The target is a tetratricopeptide repeat-containing protein from Selenomonas ruminantium, possibly just one domain of it.

Target sequence: MNDSKEVAAYFNRGVCYMQMKSYTNALNDFNVAITINPKFANGYLYYMRGNTYGILGDFDKAIVDHKKALEINPNFEEARRSLQADYENMKMRG

Starting nanobody, numbered sequentially rather than by an antibody scheme: QVQLVESGGGSVQAGGSLRLSCAASGRTFSIFGMAWFRQAPGKERENVAVIDRVEDSTYYAESVKGRFTISRDNAKNTVYLQMNSLKPEDTAVYYCAANTVYQPGPRRPEDFSYWGQGTQVTVSS

Co-folded model of the target and the binder:
Amino acid sequence: MNDSKEVAAYFNRGVCYMQMKSYTNALNDFNVAITINPKFANGYLYYMRGNTYGILGDFDKAIVDHKKALEINPNFEEARRSLQADYENMKMRG
Amino acid sequence: QVQLVESGGGSVQAGGSLRLSCAASGRTFSIFGMAWFRQAPGKERENVAVIDRVEDSTYYAESVKGRFTISRDNAKNTVYLQMNSLKPEDTAVYYCAANTVYQPGPRRPEDFSYWGQGTQVTVSS
């Protein structure tokens, strides 16, 4: 089986679930994709899972994932901004 | 839902330059790449250039290599097409497109989910 085609299918279905606001299903698909290839899509895989955790209010996990995205792609400005937002949201939770 | 708005089209003499802009709005988190296409009267829409946000790479149609440059500014939701050394055969409506289903190497119109309304570029000899 071609792992790059398989991971892309799970990633894209996860993104589709995000658009449908089906966040638990999105997480499940992103988790499978990470198991297959954690470096897939140059940081976008962790970026999307981090965004999903942030939407669900799990700012601890969002921070971990957005940092992972920046490890893979240090120039990933969207992940950097999301990481900053995660810290701000965590402070407001108190 | 993503909305794309092109600007910068117009009329120039052959050898001139134009810069097109495309601003994306809406649910832009799922935009993996943006592209410029063009369509001359009576012809099919053709790919001109692609910028891939995921791989941070660019593609150019052979007919425009060395003359056109696709770029993005620090705002991640806007792309540009700098068109230099324009020729009459570059006359077309130019469309901005975005793909929201990740795949490597998008080139065909069906690879892109969202489209702008187009901006006219006319190059006089």
């Amino acid at each position: 089986m071609n792992d790059s085609k398989e991971v892309a299918a799970y990633f894209n279905r996860g993104v589709c679930y995000m658009q449908m606001k089906s966040y638990t299903n999105a997480l499940n698909d992103f988790n499978v994709a990470i198991t297959i290839n954690p470096k897939f899509a140059n940081g976008y895989l962790y970026y999307m899972r981090g965004n999903t955790y942030g939407i669900l209010g799990d700012f601890d996990k969002a921070i971990v994932d957005h940092k992972k995205a920046l490890e893979i792609n240090p120039n990933f400005e969207e992940a950097r901004r999301s990481l900053q937002a995660d810290y701000e949201n965590m402070k407001m939770r108190g | 839902q993503v909305q794309l708005v092109e600007s910068g089209g117009g009329s120039v003499q052959a050898g001139g330059s134009l810069r097109l802009s495309c601003a994306a709005s809406g649910r832009t988190f799922s935009i993996f790449g943006m592209a410029w296409f063009r369509q001359a009267p009576g012809k099919e829409r053709e790919n001109v250039a692609v910028i891939d946000r995921v791989e941070d790479s660019t593609y150019y149609a052979e007919s425009v290599k060395g003359r056109f440059t696709i770029s993005r500014d620090n705002a991640k939701n806007t792309v540009y097409l700098q068109m230099n050394s324009l020729k009459p055969e570059d006359t077309a409506v130019y469309y901005c497109a975005a793909n929201t289903v990740y795949q490597p190497g998008p080139r065909r119109p069906e690879d892109f989910s969202y489209w702008g309304q187009g901006t006219q570029v006319t190059v006089s000899s």

Every structure and binding outcome here is a computed prediction, and nothing has been measured at the bench.

In trial 1, we have Phe32His in the binder's CDR1 loop and Val101Arg in CDR3. Relative to the starting design, our incumbent, they weaken the predicted association. Both swap a greasy side chain for a more polar one, but neither design settles into a reliable position on the target, so contacts cannot tell us why.

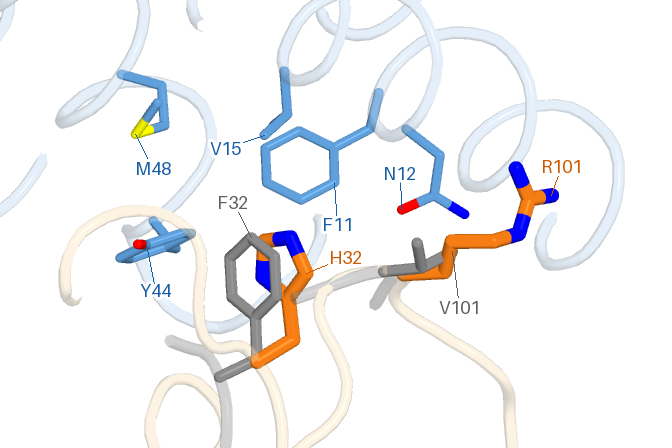
Phe32His and Val101Arg with the target's Phe11, Asn12, Val15, Tyr44 and Met48, showing old side chains in gray, new ones in orange and target residues in blue. Throughout, dashed lines are the polar contacts of just the one model drawn; the text counts only contacts that most of the models share.

Trial 2 combines Phe29Leu and Phe32Glu, both in CDR1, and the variant is predicted to be a weaker binder. The loop gives up its aromatic rings and takes on a negative charge. With the placement still uncertain, we cannot point to any lost contact.

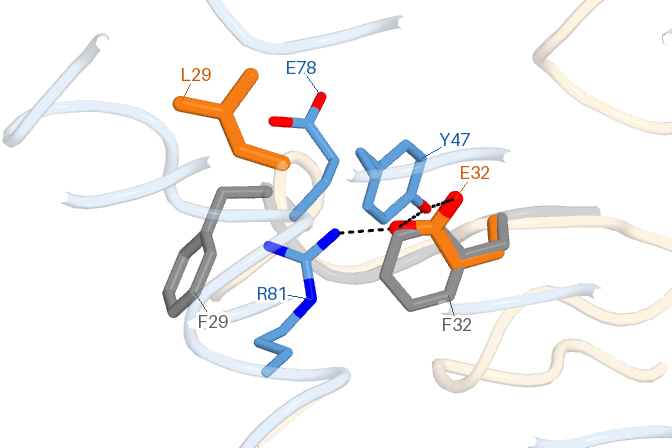
Phe29Leu and Phe32Glu with the target's Tyr47, Glu78 and Arg81, the old binder overlaid on the new pose.

Trial 3 brings Val101Pro and Gln103Glu to CDR3: probably looser than the incumbent, says the prediction. Proline restricts the backbone and glutamate adds charge, but again there is no dependable interface to inspect.

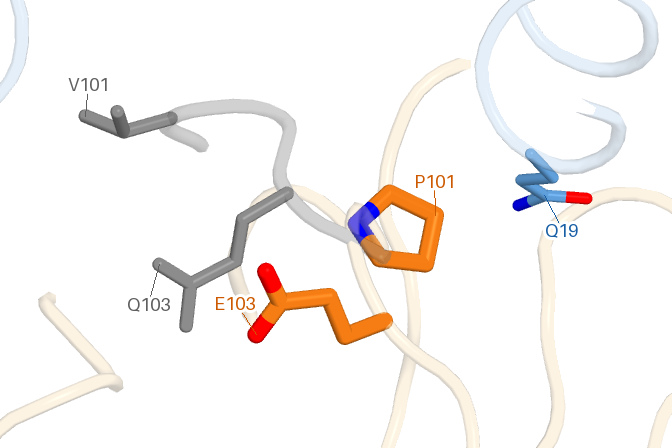
Val101Pro and Gln103Glu with the target's Gln19, the old binder overlaid on the new pose.

In trial 4, the Thr100Gly and Val101Pro changes seem to hurt predicted binding. They put the most flexible residue beside the most constrained, which could reshape CDR3, though the structures are too uncertain to say. We keep the starting design.

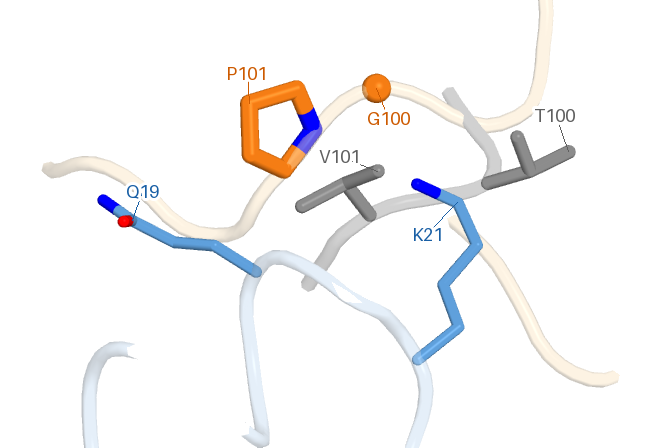
Thr100Gly and Val101Pro with the target's Gln19 and Lys21, the old binder overlaid on the new pose.

Trial 5 makes Arg53Phe in CDR2 and Asn99Ser in CDR3. Relative to the incumbent, they greatly strengthen the predicted association, and both are carried forward. Now we have a pose we can read. Yet Phe53 only grazes the target's Tyr44, and Ser99 makes no lasting contact, so direct contacts hardly explain the gain. Perhaps the loops are better arranged, but we cannot divide the credit.

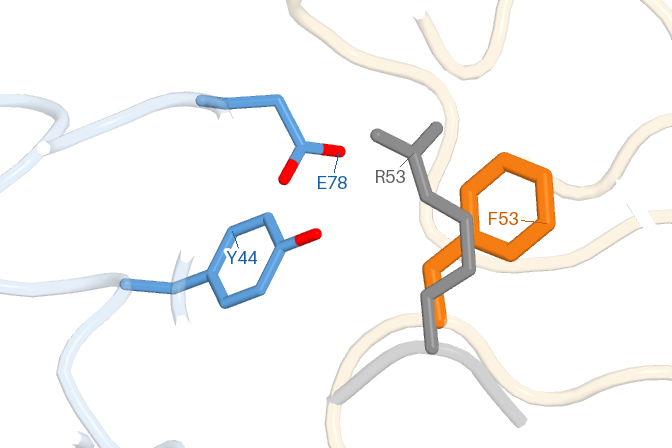
Arg53Phe with the target's Tyr44 and Glu78.

Trial 6 pairs Arg27Leu in CDR1 with Tyr102Pro in CDR3, giving a much weaker predicted binder with no settled pose. Removing Arg27 might look attractive, since it sits near the target's Lys21, another positive charge. But the binder's Tyr102 rests against the target's Phe11 and Phe40, and its backbone hydrogen-bonds to Asn12. Proline has neither an aromatic ring nor a backbone NH, so its cost plausibly outweighs any charge relief.

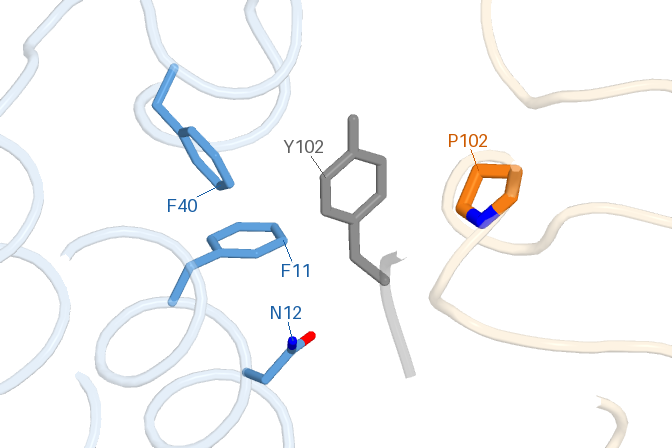
Tyr102Pro with the target's Phe11, Asn12 and Phe40, the variant overlaid on the earlier pose.

Trial 7 is Phe53Arg with Val101Glu: probably far looser than the incumbent, and the model can no longer place it reliably. Phe53 was brushing the target's Tyr44, and Val101 lay against its Asn12. Both become charged, and charges are costly to shield from water. Either change could be responsible.

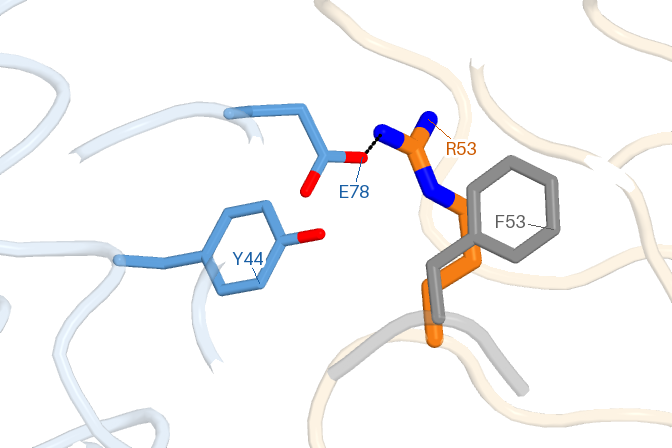
Phe53Arg with the target's Tyr44 and Glu78.

In trial 8, Ser30Leu in CDR1 and Thr100Val in CDR3 seem to help predicted binding, and the pair joins the incumbent. Watch the target's helical Gln19. Ser30 hydrogen-bonded to it, whereas Leu30 nestles against it. Thr100 only skimmed Val15 and Gln19, whereas Val100 hydrogen-bonds to Gln19 through its backbone. Elsewhere, the binder's Gln1 bonds to the Gln19 backbone, Phe29 meets the target's Tyr47, and Arg27 loses its unfavorable charge pairing with Lys21. That suggests the whole binder sits a little differently.

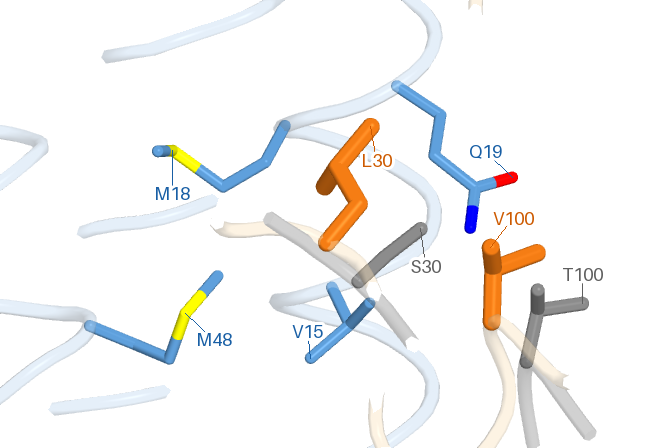
Ser30Leu and Thr100Val with the target's Val15, Met18, Gln19 and Met48.

Trial 9 introduces Ile31Trp in CDR1 and Phe53Ala in CDR2. Relative to the incumbent, they sharply weaken the predicted association, and the pose becomes unreliable. Both original residues made only light contact with the target's Tyr44, with Phe53 also near Glu78. Tryptophan may crowd this spot, or alanine may leave the loop unsupported. Light contact need not mean a position is free to vary.

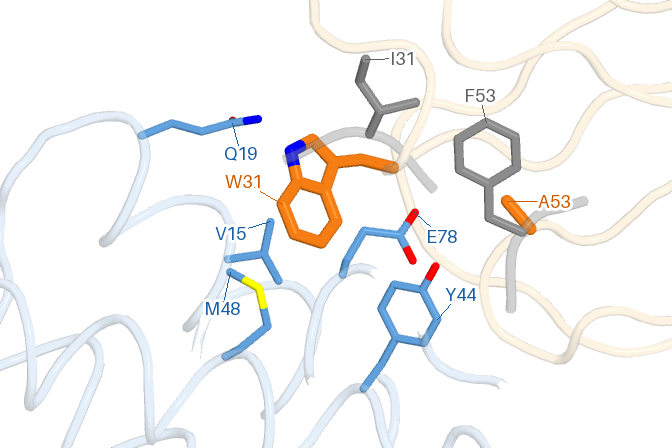
Ile31Trp and Phe53Ala with the target's Val15, Gln19, Tyr44, Met48 and Glu78.

Trial 10, Val101Phe with Tyr102Phe, is predicted to be a much weaker binder. The contacts don't explain this one. Phe102 keeps the tyrosine's packing with the target's Phe11 and Phe40 and the backbone bond to Asn12. Phe101 leans on Cys16 and Gln19, where valine just brushed Asn12. The added bulk may strain CDR3, or the missing hydroxyl may matter in a way we cannot see.

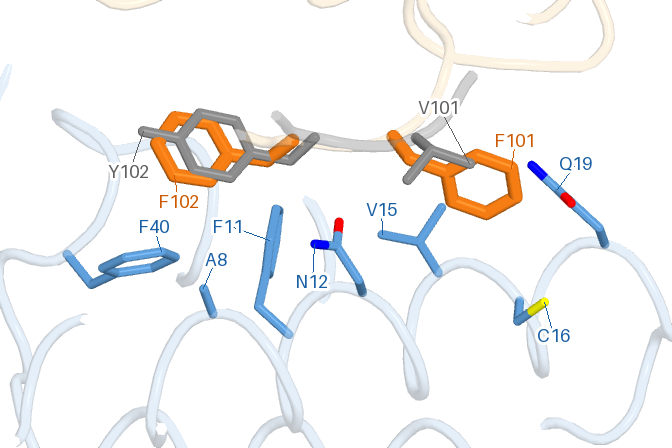
Val101Phe and Tyr102Phe with the target's Phe11, Asn12, Cys16, Gln19 and Phe40.

Trial 11 is Arg27Leu with Tyr102Val: probably much looser in the model. In this incumbent, Arg27 lies along the target's Lys21 and hydrogen-bonds to Tyr23 and the Met18 backbone. Leucine cannot make those side-chain bonds and loses steady contact. Val102 keeps Phe11 and the Asn12 bond but falls short of Phe40. The binder also loses the bonds from Gln1 and Val100 to Gln19, and from framework Asn74 to the target's Arg81, so the loosening appears widespread.

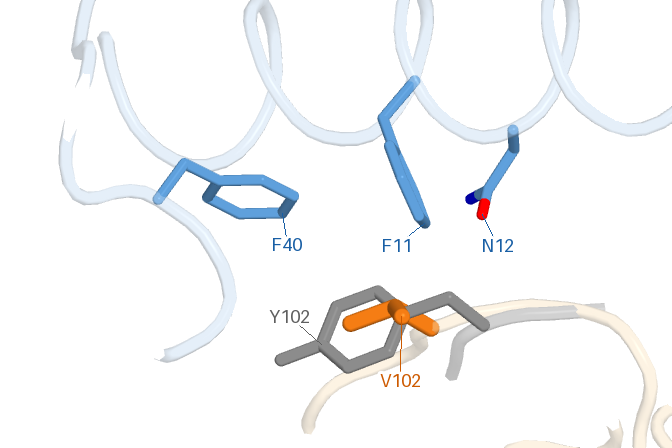
Tyr102Val with the target's Phe11, Asn12 and Phe40.

In trial 12, Phe53Arg and Val100Asn seem to hurt predicted binding considerably. Arg53 forms a salt bridge with the target's Glu78, which phenylalanine only grazed. Meanwhile, Asn100 loses the backbone bond to Gln19 and merely skims it and Val15. An exposed salt bridge competes with water and may be worth little. It certainly does not rescue this pair.

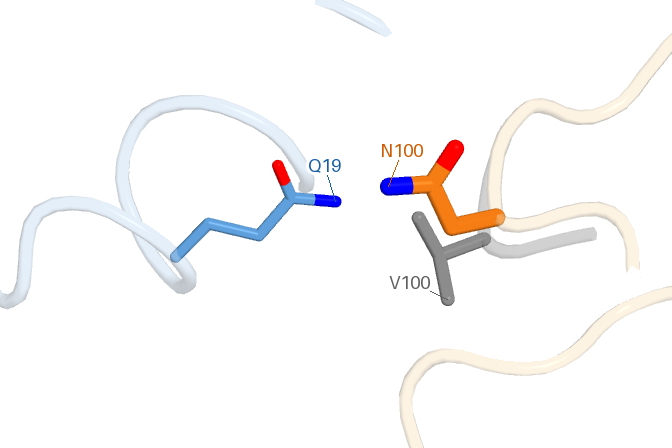
Val100Asn with the target's Gln19.

Trial 13 makes Arg27His and Val100Phe. Relative to the incumbent, they greatly weaken the predicted association, leaving no trustworthy pose. Histidine probably lacks the reach for arginine's bonds to the target's Met18 and Tyr23. Phenylalanine may also be too large where the binder's backbone has to approach Gln19.

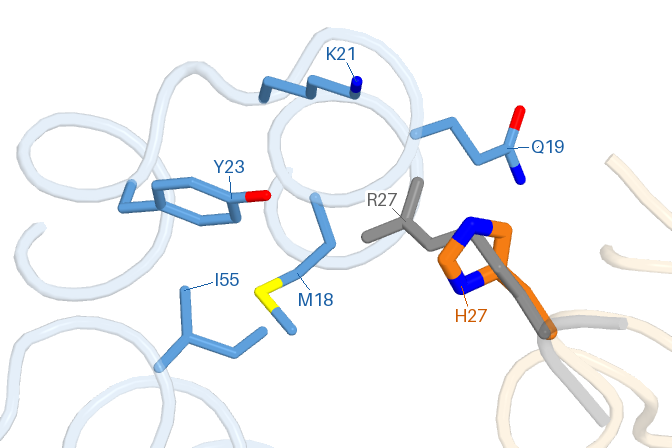
Arg27His with the target's Met18, Gln19, Lys21, Tyr23 and Ile55.

Trial 14 combines Phe32His and Tyr102Arg, and the variant is a far weaker predicted binder that cannot be placed with confidence. In the incumbent, Phe32 sits against the target's Phe11, Val15 and Tyr44, while Tyr102 covers Phe11 and Phe40. These rings share a largely hydrophobic patch, which likely offers little to a polar histidine or a charged arginine.

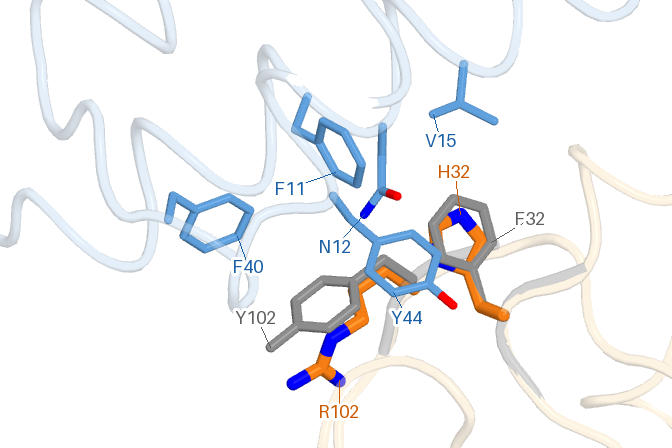
Phe32His and Tyr102Arg with the target's Phe11, Asn12, Val15, Phe40 and Tyr44, the variant overlaid on the earlier pose.

Trial 15 is Leu30Lys with Tyr102Gln: probably far looser, by prediction, and again without a stable placement. Lysine brings a charge to where leucine rested on the target's Gln19, and glutamine removes the ring that met Phe11 and Phe40. Both give up nonpolar packing, though we cannot separate their costs.

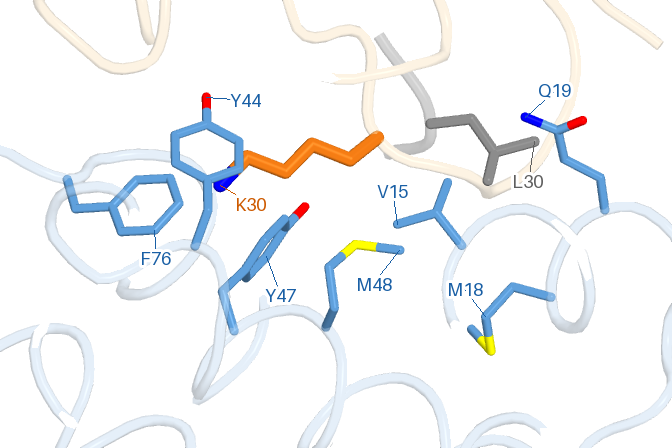
Leu30Lys with the target's Val15, Met18, Gln19, Tyr44, Tyr47 and Met48, the variant overlaid on the earlier pose.

In trial 16, Leu30Ser and Val100Gly seem to hurt predicted binding. Ser30 touches the target's Gln19 and regains its hydrogen bond, but Gly100 loses the backbone bond there and only grazes Val15. The binder's Gln1 lets go of Gln19, Phe29 leaves Tyr47, and Arg27 again faces the charge of Lys21. This largely reverses trial 8, suggesting that positions 30 and 100, one or both, set how the binder sits.

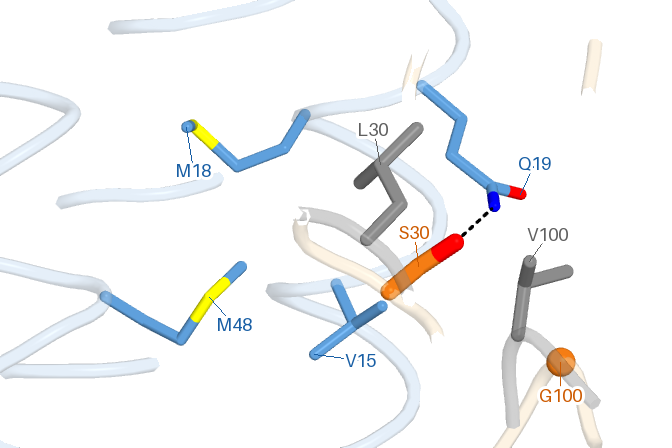
Leu30Ser and Val100Gly with the target's Val15, Met18, Gln19 and Met48.

Trial 17 makes Val54Met in CDR2 and Val101Tyr in CDR3. Relative to the incumbent, they greatly weaken the predicted association. Met54 keeps valine's packing with the target's Ala41 and Tyr44 but loses the backbone bond to Asn42. Tyr101 moves beyond Asn12 to touch Cys16 and hydrogen-bond to Gln19, and Tyr102 picks up Ala8. However, Gln1 and Val100 lose their bonds to Gln19, while Arg27 loses Met18 and meets the charge of Lys21. The larger side chains seem to buy new contacts at the expense of established ones.

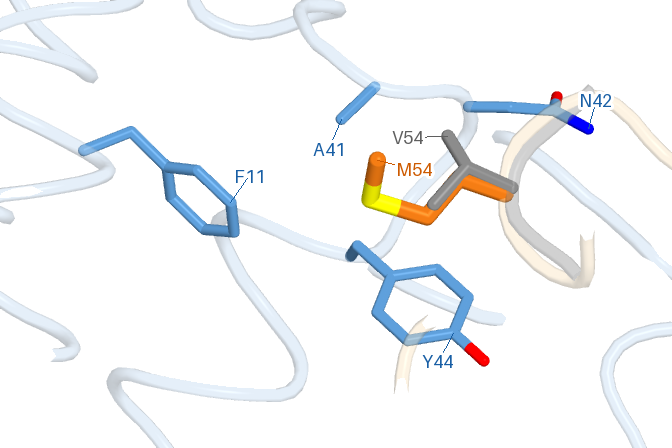
Val54Met with the target's Phe11, Ala41, Asn42 and Tyr44.

Trial 18 pairs Val100Ser with Pro106Ala, both in CDR3. The variant is predicted to be a stronger binder, and we keep both changes. Ser100 retains the backbone bond to the target's Gln19 and adds a side-chain hydrogen bond that valine cannot make. The binder's Phe32 also gains Met48, and Tyr102 gains Ala8. Position 106 has no steady contact either way, so serine is the more visible explanation, although alanine could help through loop shape.

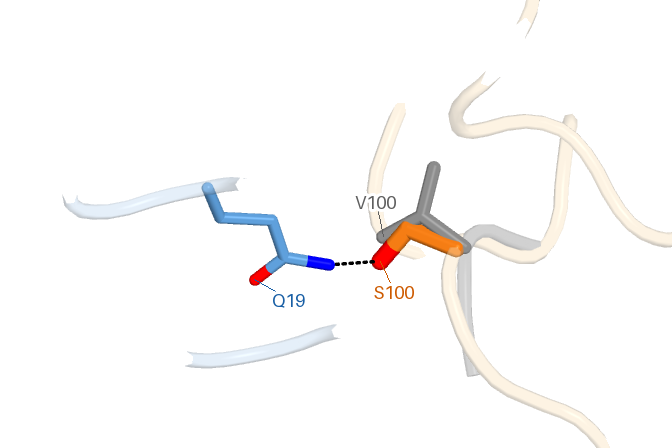
Val100Ser with the target's Gln19.

That gives us the best design of the run, with a confidently modelled interface and far better predicted binding than the start. Its net changes are Ser30Leu, Arg53Phe, Asn99Ser, Thr100Ser and Pro106Ala.

Final sequence: QVQLVESGGGSVQAGGSLRLSCAASGRTFLIFGMAWFRQAPGKERENVAVIDFVEDSTYYAESVKGRFTISRDNAKNTVYLQMNSLKPEDTAVYYCAASSVYQPGARRPEDFSYWGQGTQVTVSS

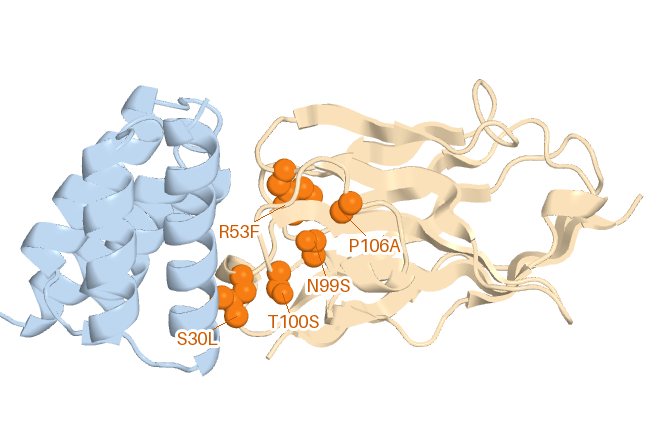
The whole final complex, with the target in pale blue, the binder in pale orange and side chains that differ from the start as orange spheres.

So what does this target want? Changes always came in pairs, so the lessons for single positions are inferences. The predictions favor aromatic rings over its hydrophobic surface: the binder's Phe29 against Met18, Tyr47 and Met48, Phe32 against Phe11, Val15, Tyr44 and Met48, and Tyr102 against Ala8, Phe11 and Phe40, with a backbone bond to Asn12.

Around the target's Gln19, they favor leucine at binder position 30 for packing and a small hydrogen-bonding serine at 100, supported by Gln1. The long Arg27 reaches Tyr23 and the backbone of Met18 and Gln19. In CDR2, they favor phenylalanine at 53 and a compact valine at 54, which meets the target's Ala41 and Tyr44 and bonds through its backbone to Asn42. The framework contributes too, with Arg72 forming a salt bridge to the target's Glu78 and the Ala75 backbone bonding to Arg81.

The predictions argue against more polar residues at binder position 32, shortening Arg27, replacing Tyr102, or putting bulk at 100 and bulk, charge or proline at 101. Above all, they disfavor gaining a salt bridge or extra packing while the hydrogen bonds around Gln19 slip away.